The target is a cellulase family glycosylhydrolase from Streptomyces.

Target sequence: MISVHYYDPWDFAGTECGTITQWGPTATNPSKTSTWGQDYLDAQLKKMHDRFVTKGYPVVIGEYGAIDKSSFDSANNGYRADFAHTIAATAKKYGEVSLYWDNGVNGQYGFGLFDRRSSTVTQPGIVSAIMSGVGQ

Starting minibinder: GSNISLFDSSRRSRYALLQLQAPRDGRVSMRELRRALRASPVLARAYPATLAWLDRAAAAGEDGDDNVIHVDLR

Structure prediction before any mutation:
């Protein structure tokens, strides 16, 4: 089984800075966006599909996600949801399972979608977007 | 660290999808993935080829972590 991680662009997904807070085709502020939109994402997952999935080797996206930057841009969690949705939907299109990286950190710079202590959803918009991406 | 499975957070939650590990050294467990896909009709319908492959690997005793190969996309 082949595992890959997807955090591109890292400026959006993981860099602990308030500058890049937006991603995807609905992003309209170029000062808050980076490179590698949905076409780049599609190309990377297609490459894995053509190299492995078509030859009978399963591919999984073993980690993906984006950290919470909503303290710098109130729209950020919506763009995080768009990012996760697009990854989940594109992976499903290519027969590739995707596994969101929930590191248990909620709030600023965390990937978290759930409060593990209370077993509650802290990012219902992102969870809903992932489910929609896989066909729910 | 401990993982929250999307299946463990609620016995009947529709939000319980696709969270198998975190934090876990970035490694995907074939046995855990198979268990999650089999436990969810939604996931089983979404990834039938992957589940069929995992079922064969489990039946052959080939579902160990050494059979997970990490590839860098870049």
């Amino acid at each position: 089984m082949i595992s890959v991680h997807y955090y591109d662009p890292w400026d959006f997904a993981g860099t602990e800075c308030g500058t890049i807070t937006q991603w995807g085709p609905t992003a309209t502020n170029p000062s808050k966006t980076s490179t590698w939109g949905q076409d780049y994402l599609d190309a990377q997952l297609k490459k894995m599909h053509d190299r492995f999935v078509t030859k009978g080797y399963p591919v999984v996206i073993g980690e993906y996600g984006a950290i919470d930057k909503s303290s710098f841009d109130s729209a950020n969690n919506g763009y995080r949801a768009d990012f996760a949705h697009t990854i989940a939907a594109t992976a499903k299109k290519y027969g590739e399972v995707s596994l969101y990286w929930d590191n248990g950190v909620n709030g600023q710079y965390g990937f978290g979608l759930f409060d593990r202590r209370s077993s509650t959803v802290t990012q219902p918009g992102i969870v809903s977007a992932i489910m929609s991406g896989v066909g729910q | 660290g401990s993982n929250i499975s999307l299946f463990d957070s609620s016995r009947r939650s529709r939000y319980a999808l696709l969270q198998l590990q975190a934090p876990r050294d970035g490694r995907v467990s074939m046995r855990e993935l198979r268990r999650a896909l089999r436990a969810s009709p939604v996931l089983a319908r979404a990834y039938p080829a992957t589940l069929a492959w995992l079922d064969r690997a489990a039946a052959a005793g080939e579902d160990g972590d050494d059979n997970v190969i990490h590839v860098d996309l870049r």

All structures here are computer models, and the binding outcomes are predicted from them rather than measured.

## Round 1

Binder Ile4, in a loop, touches target Phe114 and Arg116, while loop residue Leu73 contacts target Val4, Tyr6, Gln44 and Met48. Would Ile4→Asn/Leu73→Ile likely compromise the binder's hold?

Prediction: Unlikely; the hold probably tightens, making this the current lead. Asn4 has no stable contact and Ile73 loses target Tyr6, but binder Leu6 and Tyr15 reach target Arg116 and Phe114, which may compensate.

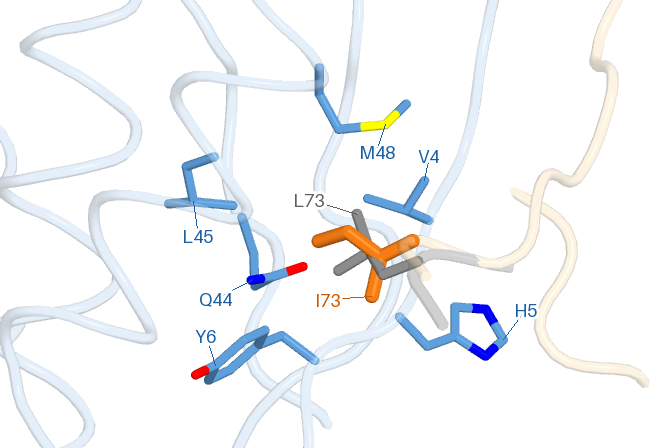
Leu73→Ile near target Val4, Gln44 and Met48, with the old side chain gray, the new orange and target residues blue. Throughout, dashed lines are the polar contacts of just the one model drawn; the discussion ignores those that don't recur across predictions.

## Round 2

Binder loop residue Val28 touches target Val60 and Leu99, and Asn67 hydrogen-bonds to target Met1, backbone to backbone. Would Val28→Ile/Asn67→Met grip more firmly?

Prediction: No, far less firmly. Met67 keeps the bond and Ile28 loses target Val60, which hardly explains so large a drop.

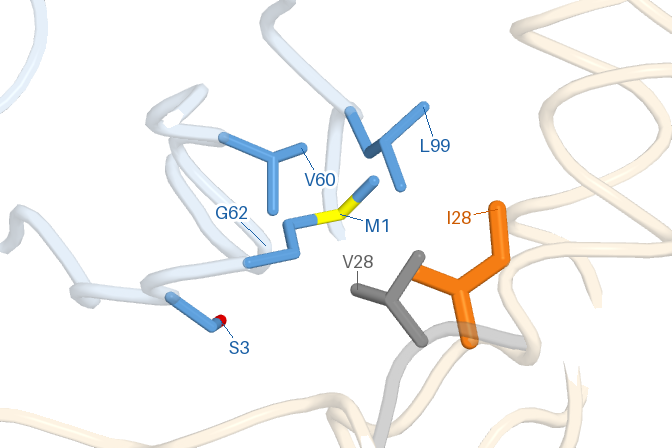
Val28→Ile near target Val60 and Leu99.

## Round 3

Binder strand residue Phe7 rests on target Phe114, and loop residue Arg11 hydrogen-bonds to the backbone of target Ser119. Does Phe7→Ile/Arg11→Tyr improve on the current lead?

Prediction: No, binding is on a par. Ile7 meets target Ser119, while Tyr11 keeps the bond and covers target Phe114, perhaps replacing the lost ring.

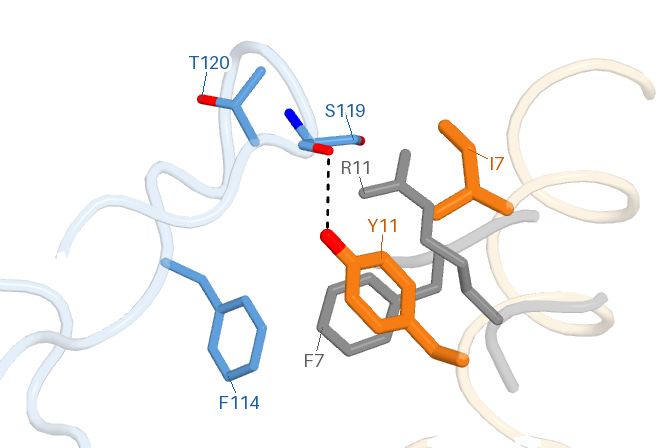
Phe7→Ile/Arg11→Tyr near target Phe114 and Ser119.

## Round 4

Binder loop residue Gln21 hydrogen-bonds to target Arg116, and Asn67 bonds with target Met1. What happens to affinity with Gln21→Lys/Asn67→Phe?

Prediction: Affinity falls. Lys21 puts a positive charge beside target Arg116, and Phe67 loses the backbone bond; either could be responsible.

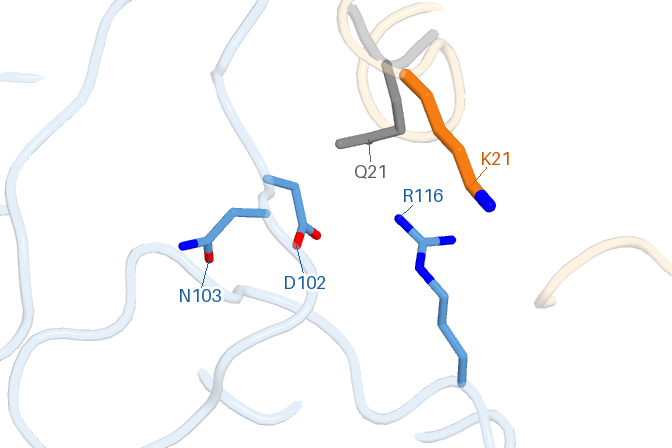
Gln21→Lys near target Arg116.

## Round 5

Binder Gln21 bonds to target Arg116, and Leu33, in the first helix, touches target Met1. How does binding shift, if at all, with Gln21→Leu/Leu33→Lys?

Prediction: Sharply downward, with no reliable placement of the binder. Leucine cannot make glutamine's hydrogen bond and lysine brings charge to a greasy contact, so both are plausible causes.

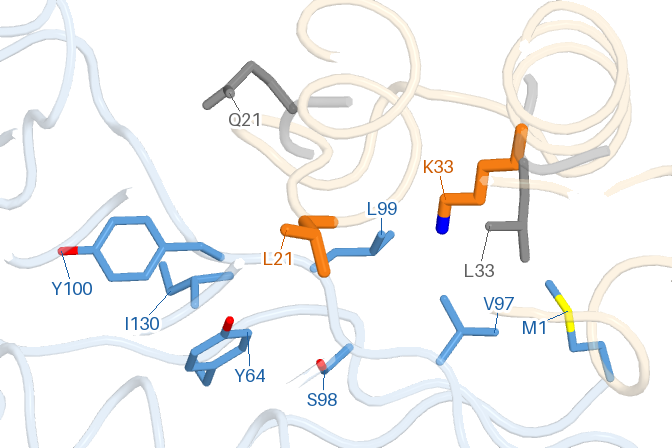
Gln21→Leu/Leu33→Lys laid onto the earlier pose, with target Met1 and Leu99.

## Round 6

Binder Ser5, in the first strand, has no lasting target contact. Is Ser5→Val expected to enhance or reduce affinity?

Prediction: Enhance it, and this becomes the current lead. The binder repositions, Val5 pairs its backbone with target Tyr100, and binder Asn3 engages target Trp101 and Asp102. Valine's preference for strands probably supports this pairing.

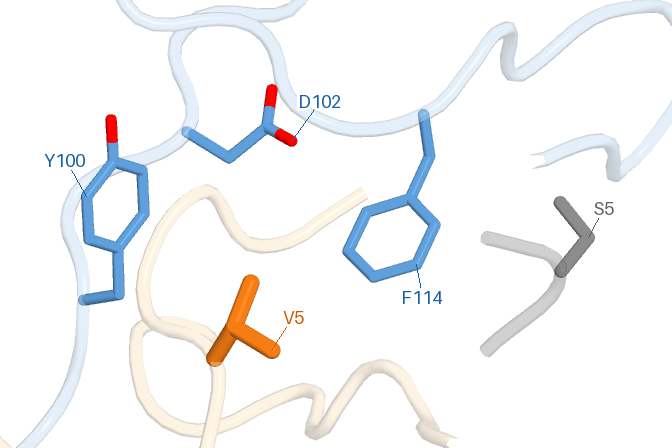
Ser5→Val near target Tyr100, with the old binder laid onto the new pose.

## Round 7

In the binder's loops, Ser9 touches target Val134 and Asp25 grazes target Glu63. Would Ser9→Ala/Asp25→Asn likely weaken the hold?

Prediction: Unlikely; it probably stays the same, and the lead stands. Ala9 retains the contact and Asn25 has none, suggesting that neither the hydroxyl nor the charge matters much.

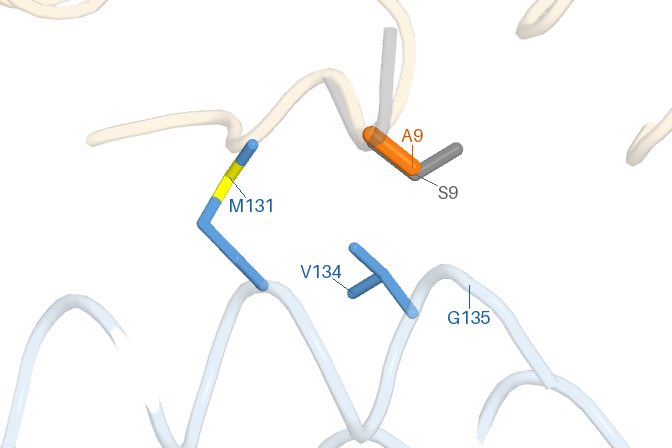
Ser9→Ala near target Val134.

## Round 8

In the binder's third helix, Thr50 touches target Pro58, and Trp53 covers target Met1 and Pro58. Would Thr50→Val/Trp53→Phe hold more firmly?

Prediction: No, about as firmly as before. Both contacts with target Pro58 survive, and Val50 adds target Val97. Phe53 still reaches target Met1, so the smaller ring appears sufficient.

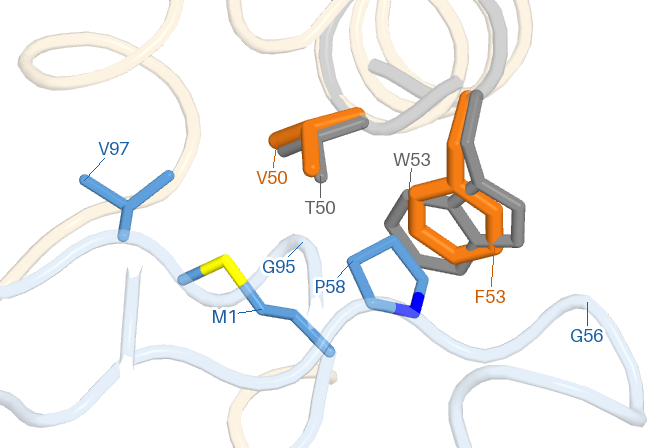
Thr50→Val/Trp53→Phe near target Met1, Pro58 and Val97.

## Round 9

Binder Phe7 now lies against target Phe114, Val127, Ile130 and Met131, and Ser9 against target Val134. Does Phe7→Ile/Ser9→Pro bind better than the current lead?

Prediction: Yes, binding improves, and both changes carry forward. Ile7 keeps target Ile130 and Met131, Pro9 spans target Met131 and Val134, and binder Leu17 gains target Val127. Proline may stiffen the loop against this nonpolar helix, though its contribution is not isolated.

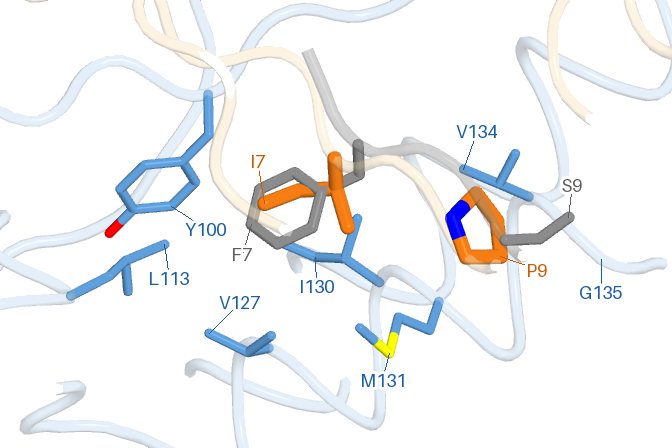
Phe7→Ile/Ser9→Pro near target Ile130, Met131 and Val134.

## Round 10

Binder Leu43, in the second helix, brushes target Val134, and strand residue Ile69 pairs its backbone with target Met1 and Ser3. What does Leu43→Arg/Ile69→Tyr do to affinity?

Prediction: Affinity falls steeply. Tyr69 keeps the pairing and adds target Ile2, while Arg43 remains peripheral. Binder Ser2 and Arg14 lose contacts with target Arg116 and Phe114, but the cause is unclear.

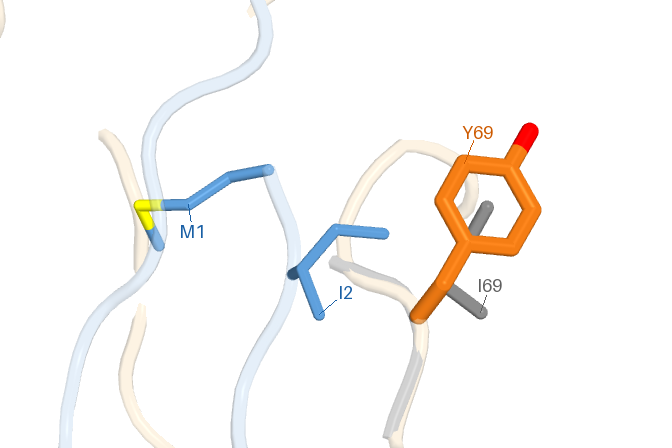
Ile69→Tyr near target Met1 and Ile2.

## Round 11

Binder Trp53 sits on target Met1 and Pro58. Does binding shift with Trp53→Asn?

Prediction: Not appreciably, so the lead stays. Asn53 leaves target Met1, keeps Pro58 and hydrogen-bonds to the backbone of target Gly56. That bond may offset the lost nonpolar surface.

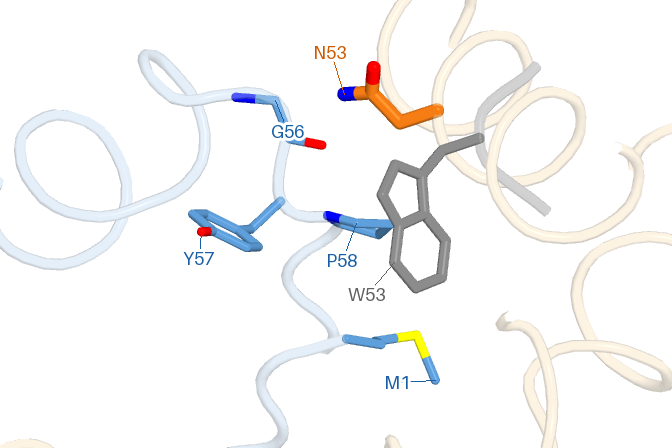
Trp53→Asn near target Gly56 and Pro58.

## Round 12

Binder Leu17, in the second strand, nestles against target Leu113, Phe114 and Val127, and Thr50 touches target Pro58 and Val97. Should Leu17→Tyr/Thr50→Met enhance or reduce affinity?

Prediction: Reduce it greatly. Tyr17 retains only target Phe114, while Met50 adds target Met1. Both side chains are larger and may disturb the fit.

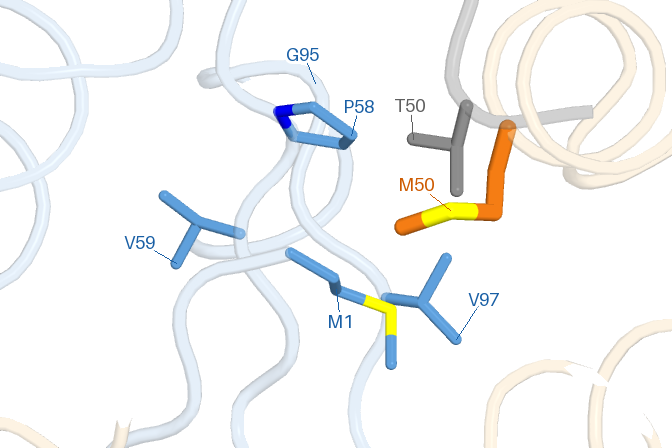
Thr50→Met near target Met1, Pro58 and Val97.

## Round 13

In the binder's loops, Arg14 contacts target Phe114 and Ser119, and Tyr47 contacts target Lys92, Glu96 and Val97. Would Arg14→Gln/Tyr47→Phe likely loosen the hold?

Prediction: Unlikely; it probably stays level, leaving the lead in place. Gln14 loses target Phe114, while Phe47 keeps its neighbors and adds target Gly95. The tyrosine hydroxyl seems dispensable.

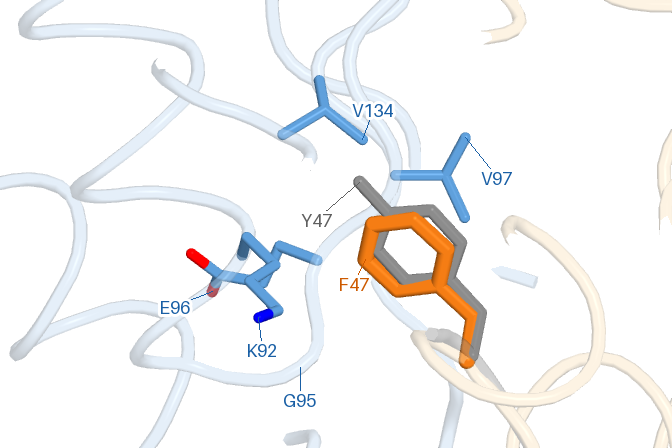
Tyr47→Phe near target Lys92, Gly95, Glu96 and Val97.

## Round 14

Binder Arg11 now only skims target Met131, and Ile69 pairs with target Met1 and Ser3. Would Arg11→Ile/Ile69→Tyr give a firmer grip?

Prediction: No, a weaker one. Ile11 stays marginal and the pairing persists, but binder Arg14 leaves target Phe114 and Ser119. Tyr69 appears in two weakened variants, which casts suspicion on it without isolating it.

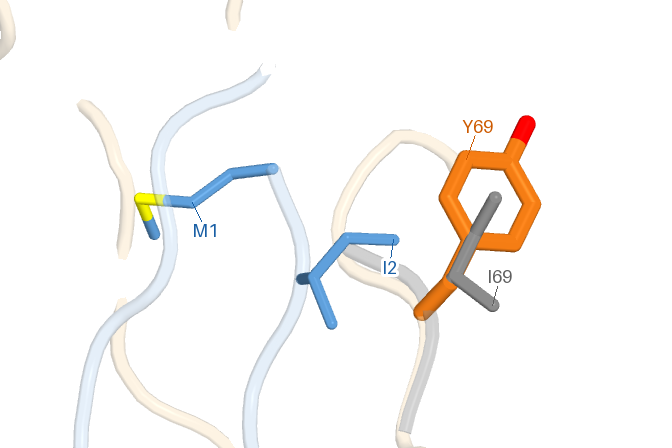
Ile69→Tyr beside target Met1 and Ile2.

## Round 15

Binder Val5 pairs with target Tyr100, and the terminal Arg74 forms a salt bridge with target Asp8 and leans on target Trp36. Does Val5→Asn/Arg74→Tyr improve binding over the current lead?

Prediction: No, binding declines sharply. The pose moves, Asn5 loses the pairing, and binder Asn3 releases target Trp101 and Asp102. Tyr74 trades the salt bridge for a backbone hydrogen bond to target Arg51. Two anchors probably fail together.

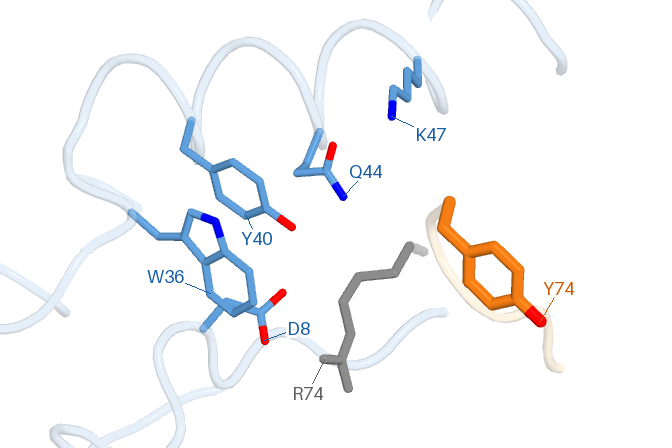
Arg74→Tyr with target Asp8 and Trp36.

## Round 16

Binder Pro9 touches target Met131 and Val134, and strand residue Gln19 touches target Phe114. How does affinity respond to Pro9→Asn/Gln19→Met?

Prediction: It drops substantially. Asn9 swaps target Val134 for Gln136, Met19 leaves target Phe114, and binder Leu17 loses target Val127. New hydrogen bonds to target Gln136 apparently cannot make up for the lost packing.

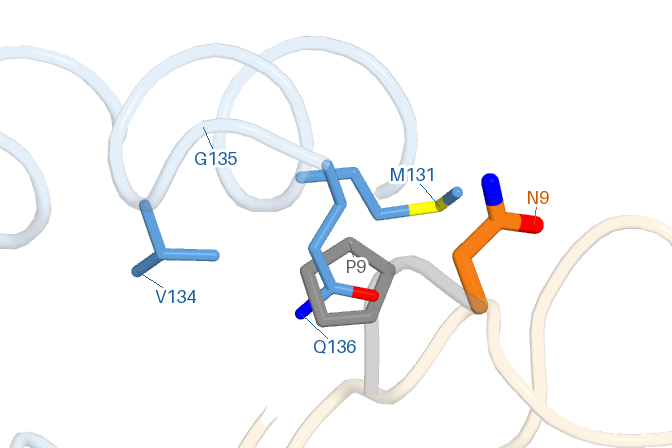
Pro9→Asn near target Met131, Val134 and Gln136.

## Round 17

Binder Ile7 contacts target Ile130 and Met131, and Arg74 engages target Asp8 and Trp36. Which way, if any, does binding move with Ile7→Tyr/Arg74→Trp?

Prediction: Downward. Tyr7 adds target Tyr100 and Val127, and Trp74 settles among target Val4, Tyr6, Leu45 and Met48. However, the salt bridge goes and binder Leu17 loses target Val127, losses that may outweigh the added packing.

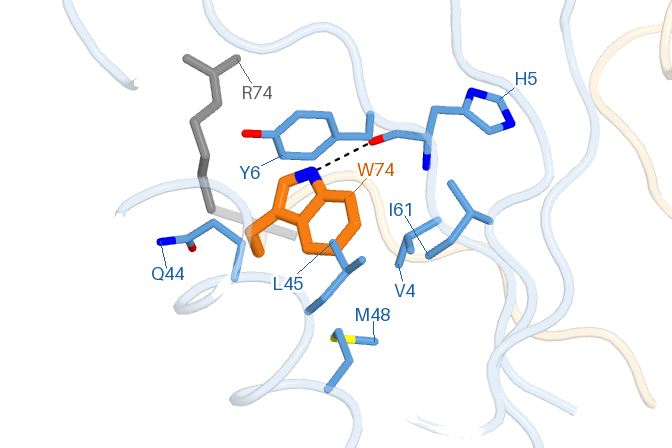
Arg74→Trp near target Val4, Tyr6, Leu45 and Met48.

## Round 18

Binder Thr50 rests against target Pro58 and Val97. Is Thr50→Ile expected to raise or lower affinity?

Prediction: Lower it. Ile50 touches the same residues, so contacts give no explanation. Space may be limited: valine, close to threonine in size, is tolerated in round 8, whereas both variants with larger residues here do worse.

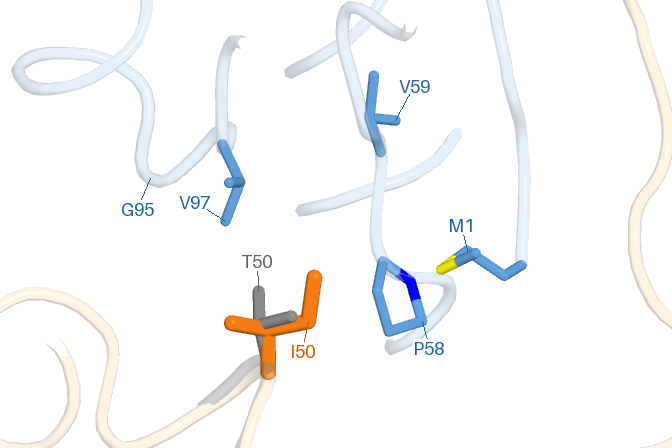
Thr50→Ile near target Pro58 and Val97.

## What the target wants

The best design comes from round 9 and carries Ile4→Asn/Ser5→Val/Phe7→Ile/Ser9→Pro/Leu73→Ile. It is predicted to bind far better than the starting design, with a confidently modeled interface.

Final minibinder: GSNNVLIDPSRRSRYALLQLQAPRDGRVSMRELRRALRASPVLARAYPATLAWLDRAAAAGEDGDDNVIHVDIR

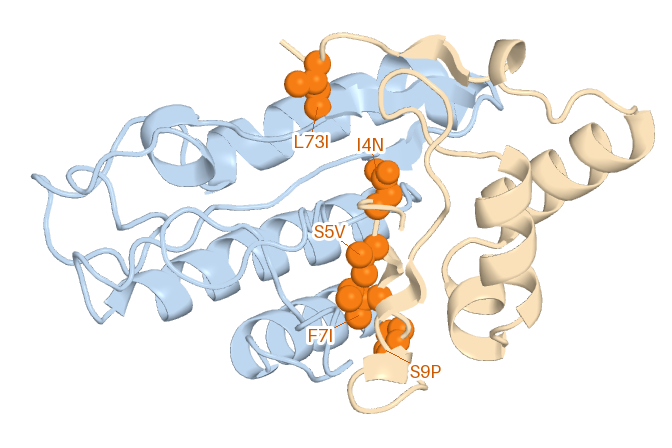
The final complex, with the target pale blue, the binder pale orange and changed side chains as orange spheres.

The predictions favor backbone pairing in two places: binder residues 67, 69 and 71 with target Met1 and Ser3, and binder residues 3 and 5 with target Asp102 and Tyr100. Strand-forming valine at binder position 5 is the only gain shown by a single change.

They also favor moderately sized nonpolar residues, binder Ile7, Pro9 and Leu17, against the target helix running from Val127 to Val134. Binder Leu33 and Ile73 supply further nonpolar packing, and Arg74 offers a positive charge to target Asp8. Binder position 47 accepts either tyrosine or phenylalanine, and position 53 accepts a ring or a hydrogen-bonding asparagine.

The clearest thing to avoid is isoleucine at binder position 50, where threonine or valine fares better. Paired changes also argue, less certainly, against tyrosine at binder positions 17 and 69, lysine at 21 and 33, and replacing Asn67 or Arg74. Extra contacts alone do not ensure better predicted binding.